# A nanobody against a bacterial nuclear transport factor 2 family protein

The target is a bacterial protein of the nuclear transport factor 2 family. The sequence used, possibly a single domain, is: MMTEGEKLIIELFEKIKKQQWDDIDKFIHPAFQSVHQDGSRNKEEEITTLKGLHMGEYYLSDFKMTQEQSLMVVTYTVRAQELIDGKHTLTKPSQRLSVFVKSRGRWRWLAHANFIPIEEVK

The starting binder is a nanobody, numbered sequentially rather than by an antibody scheme: EVQLVESGGGLVQPGGSLRLSCAASGYTSRIASTGWYRQAPGKGREFVAAISWIGRTRYADSVKGRFTISRDNSKNTVYLQMNSLRAEDTAVYYCAAMDLGPNEWSYWGQGTQVTVSS

The two are predicted to dock like this:
């Protein structure tokens, strides 16, 4: 049985894969922020990043969800095919943290952390 | 593919200045950040400074106030201005670039030697 948090993450990734940018704009909270190794991004910057991925198939695992009233925190692992160096390349697995907030019956993506990819060999 | 070529290293006295350059070529549209790492003999590679595609900068505490990173978009080049150099700044300086998707430093130059000695 798929949790609500898993459904939200899958919804997000399907929108990215299908390049549904109008739907993504509605899904992301206006005060969105994310962190990466090179710093933080706001909503507009994150959407620009997502467009640049040219993401294809994706693989999700290790879901953990905590919900407190109108807030949902989801952690998971992802690998995805992206257009890297001119070729569709399967990324290394990486861990993610996403926060959603519910307002007037709709969950919106509020925050995100993109962690260093997991190396296959220690 | 992305190629990074460093230049501007050399020998300088304590208190002196150097300007390093990192020229990028190839598929640069996926570069989210360009930065500098350094490695002294017998030590691990350490972060020095980075500039993101939106212009935000970061510095290691050890270089704050002395080093300035900047970018010239017309030349696909990132610069590291190093002032008030100290003996402990002696290292091979590597340019690195971070890809938009994978949160890792995917591209590396071959390095340029900076030596600070009296």

The target's site spans a helical stretch from Glu45 to Leu53, strand residues Glu82 to Ile84 and Asn114, and loops bearing Gln37, Asp38, Asp85, Lys92 and Pro117.

All structures and outcomes here are computed, not measured. Each step makes swaps in the working design, the best binder so far.

## Step 1: tyrosine 27 to threonine, arginine 30 to glycine, serine 33 to arginine

If the binder takes on these CDR1 swaps, its predicted engagement is impaired. Before them, Arg30 hydrogen-bonds to the target backbone at Gly52, Leu53 and Leu83 and pairs with Glu82, which glycine's missing side chain cannot do. Tyr27 meets target Asp85, and Ser33 bonds to Asp38. The variant cannot be placed reliably.

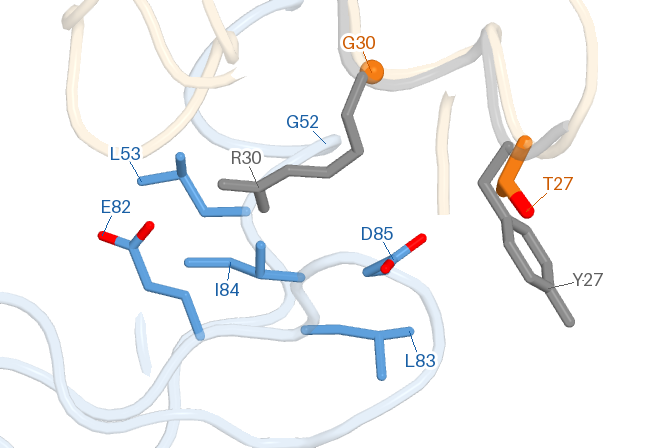
Positions 30 and 27 as glycine and threonine, overlaid on the earlier pose near Gly52, Glu82 and Asp85, with old side chains gray, new ones orange and target residues blue. Each close-up shows one of several predicted models, with close polar atoms joined by dashes; the text goes by what most predictions agree on, which may be fewer bonds.

## Step 2: arginine 58 to serine, aspartate 99 to glutamate

This form is predicted to perform worse than the working design. Arg58 in CDR2 bonds to the backbone of target Gln37, probably beyond serine's reach, while glutamate in CDR3 retains a negative charge that sits near target Glu82. No dependable pose emerges.

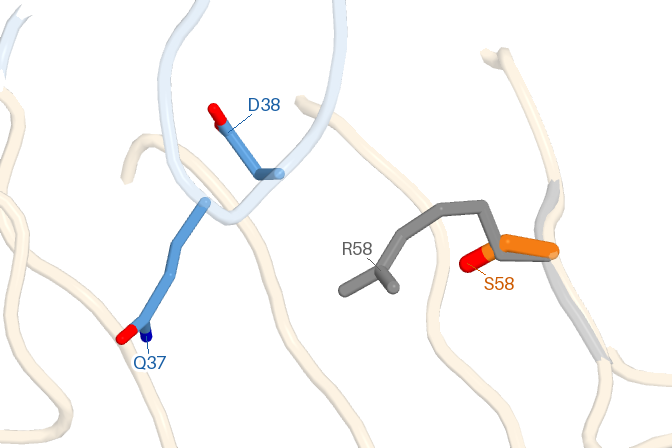
Arginine 58 to serine, overlaid on the earlier pose by target Gln37 and Asp38.

## Step 3: arginine 30 to isoleucine, arginine 58 to histidine

Placed in the working design, this pair shifts predicted binding unfavorably. Isoleucine's side chain cannot hydrogen-bond and histidine is short, so both arginines' bonds to the target backbone are plausibly lost, although the pose is uncertain.

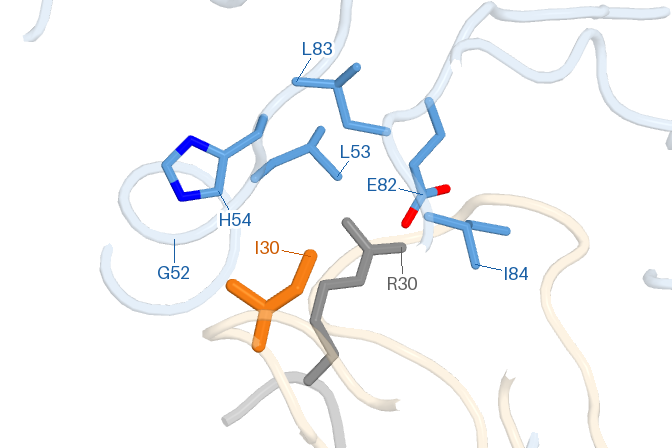
Arginine 30 to isoleucine, with target Gly52, Leu53 and Glu82.

## Step 4: leucine 100 to glycine, asparagine 103 to aspartate

Put simply, these CDR3 swaps are expected to make the binder stick less tightly. Leu100 rests against target Thr49 and Gly52, and Asn103 bonds to the backbone of Gln37 and Asn114. Glycine removes bulk and aspartate lacks the amide's hydrogen-bond donor; either might explain the unsettled pose.

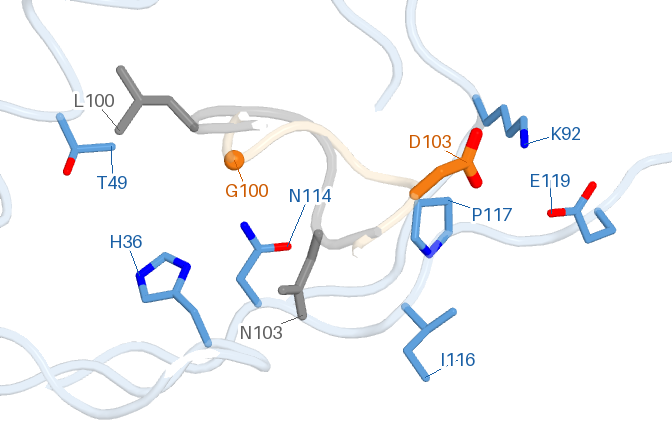
Aspartate 103 and glycine 100, overlaid on the earlier pose near target Thr49 and Asn114.

## Step 5: isoleucine 54 to phenylalanine, methionine 98 to leucine

With these swaps, predicted engagement is enhanced. Ile54 in CDR2 meets only target Glu45, whereas phenylalanine also covers Thr48 and Thr49. Leu98 in CDR3 keeps methionine's contact with target Asp38 but gives up Gln37. Broader coverage of the helix may be the benefit, though neither swap is isolated. Both are carried forward.

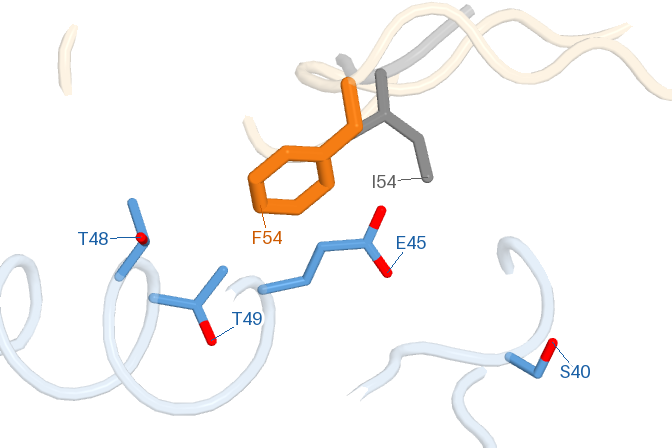
Isoleucine 54 to phenylalanine, with target Glu45, Thr48 and Thr49.

## Step 6: serine 29 to aspartate, asparagine 103 to aspartate, tryptophan 105 to glutamine

In the prediction, this form performs far worse than the working design and finds no trustworthy placement. Ser29 has no lasting target contact and Trp105 only grazes target Gln37, so suspicion falls on losing Asn103's amide.

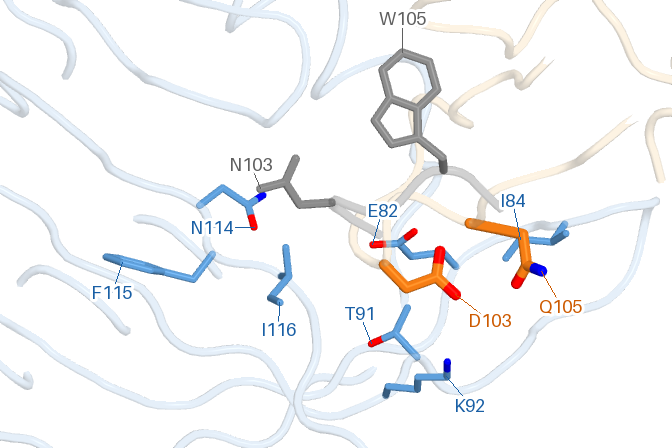
Aspartate 103 and glutamine 105, overlaid on the earlier pose near target Asn114 and Phe115.

## Step 7: arginine 58 to glutamine, leucine 98 to phenylalanine, glutamate 104 to tyrosine

Together, these swaps shift modelled binding unfavorably. Phe98 adds target Gln37, and Tyr104 spreads over His36, Gln37 and Asn114 through Pro117. However, Glu104's salt bridge to target Lys92 and Arg58's backbone bond disappear. Extra surface contact apparently fails to replace these polar links.

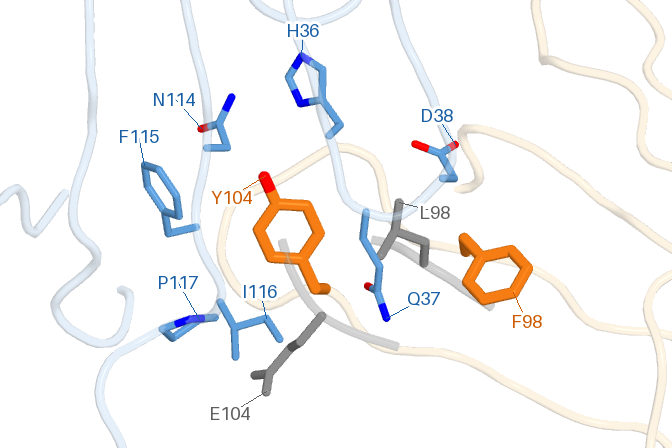
Glutamate 104 to tyrosine and leucine 98 to phenylalanine, with target Gln37, Asp38 and Pro117.

## Step 8: serine 33 to lysine, arginine 58 to serine, tyrosine 107 to tryptophan

The binder is expected to stick far less tightly with these swaps, and its pose is unresolved. Lysine might complement target Asp38, but could be too long where serine already bonds. Arg58's reach is again removed, while Tyr107 only skims target Ile84 beforehand.

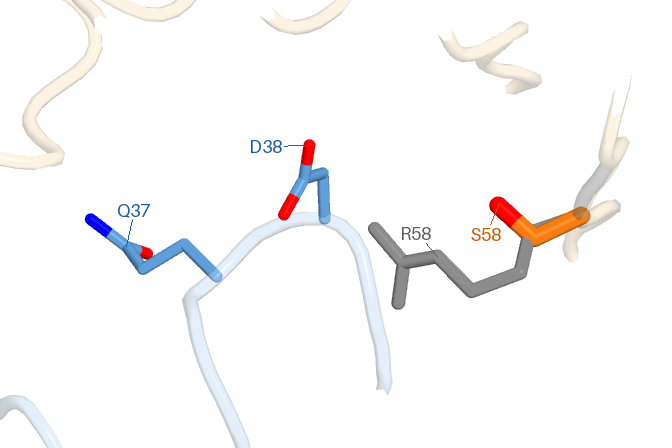
Arginine 58 to serine, overlaid on the earlier pose beside target Gln37 and Asp38.

## Step 9: tyrosine 27 to phenylalanine, phenylalanine 54 to tryptophan, glycine 101 to serine

If the binder adopts these swaps, predicted engagement is severely impaired. On the target, Phe27 trades Ile84 for Gly86, Trp54 trades Thr49 for Glu44, and Ser101 gains a hydrogen bond to Glu82. Binder Arg58 loses its backbone bond, hinting at a disturbed fit, but the contacts do not fully explain so large a drop.

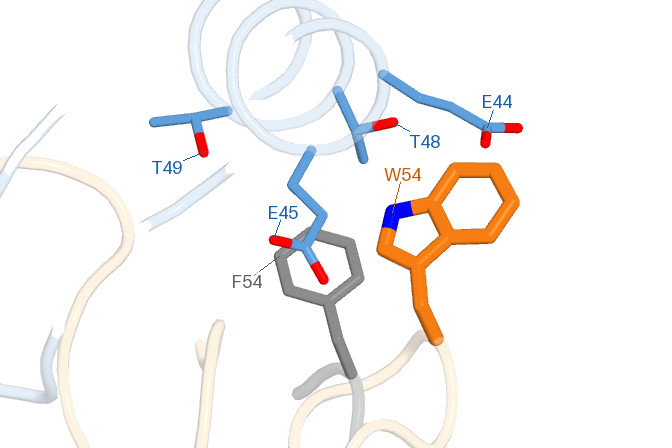
Phenylalanine 54 to tryptophan, with target Glu44, Glu45, Thr48 and Thr49.

## Step 10: arginine 58 to tyrosine, leucine 98 to tyrosine, glutamate 104 to isoleucine

This form is computed to perform far worse than the working design, with no credible pose. It removes the charged side chains that engage target Gln37 and Lys92, and adds a ring where leucine meets Asp38, possibly crowding that loop.

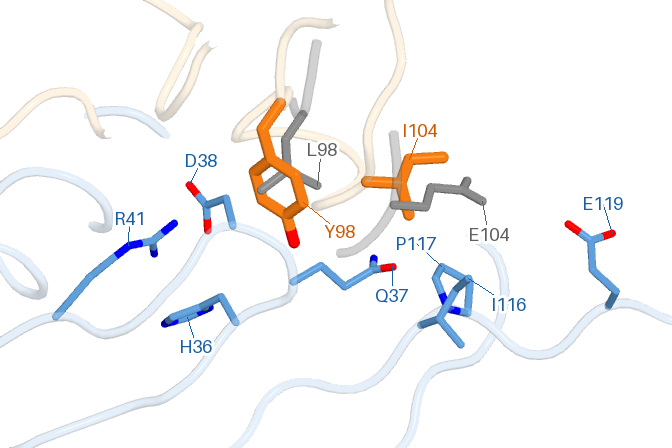
Glutamate 104 to isoleucine and leucine 98 to tyrosine, with target Asp38 and Pro117.

## Step 11: tyrosine 27 to leucine, alanine 32 to proline, phenylalanine 54 to leucine

These swaps shift predicted binding very unfavorably. Leucines replace the rings lying against target Ile84 and Asp85 and against the helix, while proline may distort CDR1. Without a firm pose, these explanations remain tentative.

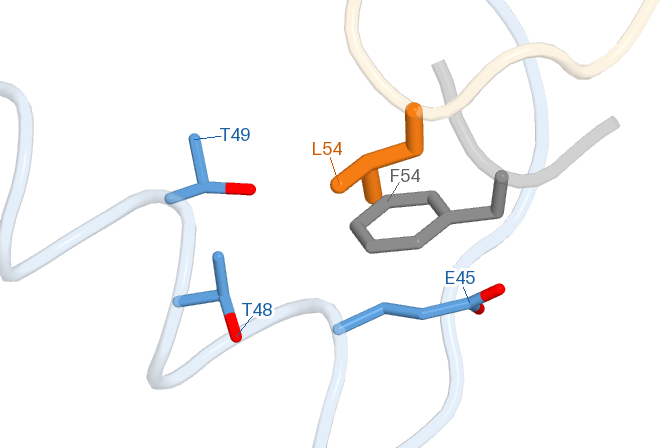
Phenylalanine 54 to leucine, with target Glu45, Thr48 and Thr49.

## Step 12: alanine 32 to leucine, serine 52 to asparagine, proline 102 to valine

In short, the binder is expected to stick more tightly. Leu32 reaches target Thr49 and Val102 settles against Thr91 and Pro117, where the old residues make only glancing contacts. Asn52, like serine, just brushes target Asp38. Binder Leu100 gains target Leu53, although binder Trp53 loses Thr48. Fuller nonpolar packing probably helps, and all three swaps are kept.

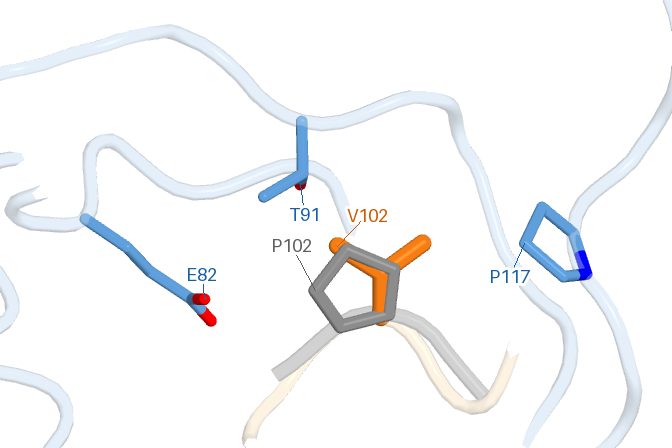
Proline 102 to valine, with target Glu82, Thr91 and Pro117.

## Step 13: arginine 30 to tyrosine, leucine 100 to histidine, asparagine 103 to tryptophan

With these swaps, modelled engagement is greatly impaired and placement becomes unreliable. Rings replace Arg30, which pairs with target Glu82, Leu100, which lies along the helix, and Asn103, which bonds to target backbone. They probably cannot reproduce that mix of charge, shape and hydrogen bonding.

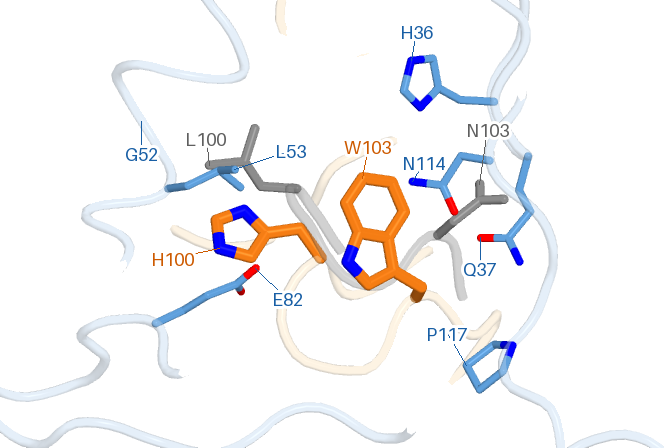
Asparagine 103 to tryptophan and leucine 100 to histidine, with target Gln37, Leu53 and Asn114.

## Step 14: serine 29 to aspartate, arginine 56 to lysine, aspartate 99 to leucine

This form is predicted to perform better than the working design. Lys56 keeps the salt bridge to target Glu45 and adds a backbone bond to Ser40. Leu99 only brushes target Ile84 but removes a negative charge near Glu82, plausibly easing repulsion. Asp29 makes no steady contact. Binder Arg30 exchanges its Glu82 salt bridge for backbone bonds to target Gly52 and Leu53, and binder Ser33 loses its bond to Asp38. All three swaps are carried forward.

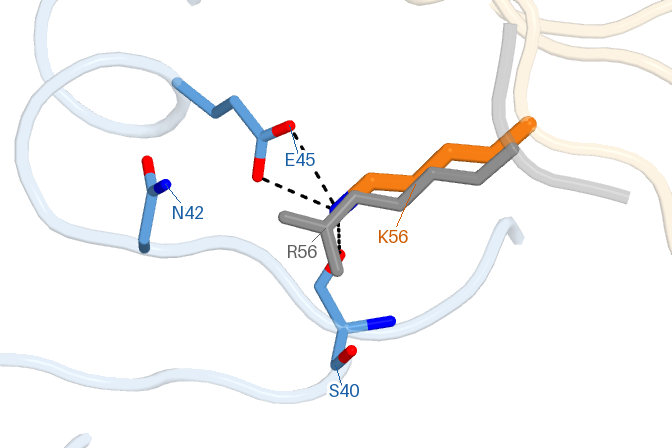
Arginine 56 to lysine, with target Ser40 and Glu45.

## Step 15: tryptophan 53 to isoleucine, tryptophan 105 to threonine, serine 106 to tyrosine

These swaps leave predicted binding about where it was. Ile53 retains little of tryptophan's contact with target Thr49, and Tyr106 meets Gln37 as Thr105 withdraws from it. The pose shifts, costing binder Arg30 backbone bonds while binder Leu32 gains target Thr49. Gains and losses seem to cancel, and the working design stays unchanged.

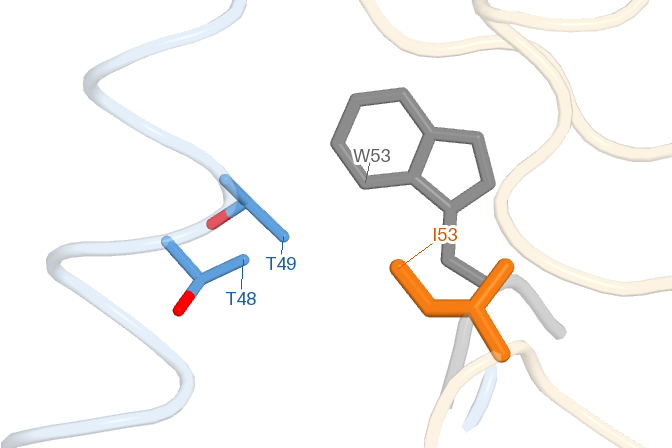
Tryptophan 53 to isoleucine, with target Thr48 and Thr49.

## Step 16: serine 33 to tryptophan, arginine 58 to lysine, leucine 99 to glutamate

Put simply, the binder is expected to stick much less tightly, and its position is doubtful. Tryptophan may crowd target Asp38, lysine may miss arginine's bond to Gln37, and glutamate restores negative charge where it earlier neighbored Glu82.

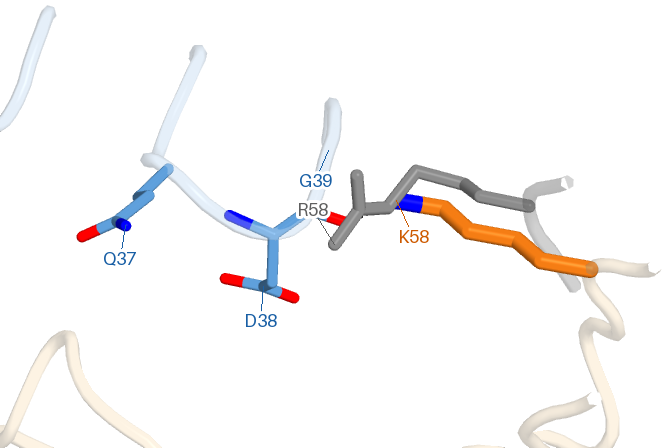
Arginine 58 to lysine, with target Gln37, Asp38 and Gly39.

## Step 17: tyrosine 27 to phenylalanine, leucine 98 to tyrosine

If the binder takes on this pair, predicted engagement is impaired. Phe27 keeps target Asp85 but loses Gly86, and Tyr98 adds Asp38 to its Gln37 contact. Binder Asn52 and Asn103 lose hydrogen bonds to those two loop residues, though Ser33 regains one, suggesting that the ring rearranges this polar patch.

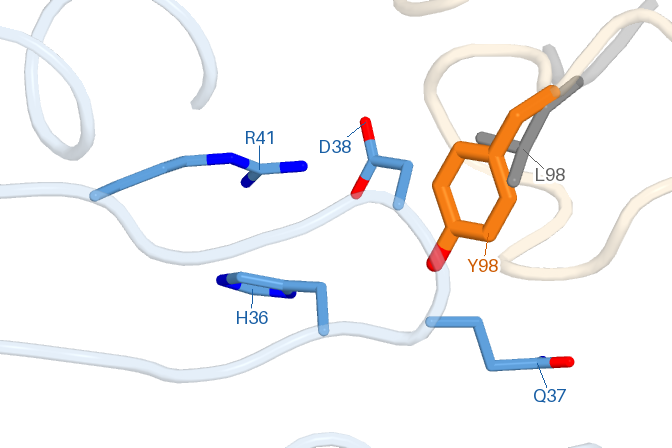
Leucine 98 to tyrosine, with target Gln37, Asp38 and Arg41.

## What the target wants from a binder

The best design comes from step 14 and is predicted to bind far better than the start, with a confidently modelled interface: EVQLVESGGGLVQPGGSLRLSCAASGYTDRILSTGWYRQAPGKGREFVAAINWFGKTRYADSVKGRFTISRDNSKNTVYLQMNSLRAEDTAVYYCAALLLGVNEWSYWGQGTQVTVSS

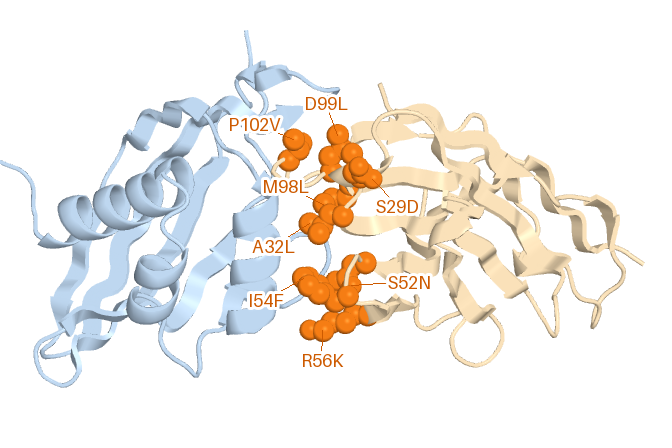
The final complex, target pale blue and binder pale orange, with side chains changed from the start as orange spheres.

The predictions favor binder side chains that hydrogen-bond to the target's backbone: Arg30 at Gly52, Leu53 and Leu83, Arg58 at Gln37, and Asn103 at Gln37, Asn114 and Phe115. Every variant replacing one of these fares worse, though always alongside other swaps. Salt bridges from binder Lys56 to target Glu45 and binder Glu104 to target Lys92 accompany them.

The models also favor well-fitted hydrophobic packing, with binder Phe54 and Leu100 on the helix, Tyr27 by target Asp85, and compact Leu32, Leu98 and Val102. Variants fare poorly when they carry large residues at binder position 33, rings at 98, tryptophan or leucine at 54, or glutamate at 99, where an uncharged side chain appears to suit the acidic neighborhood.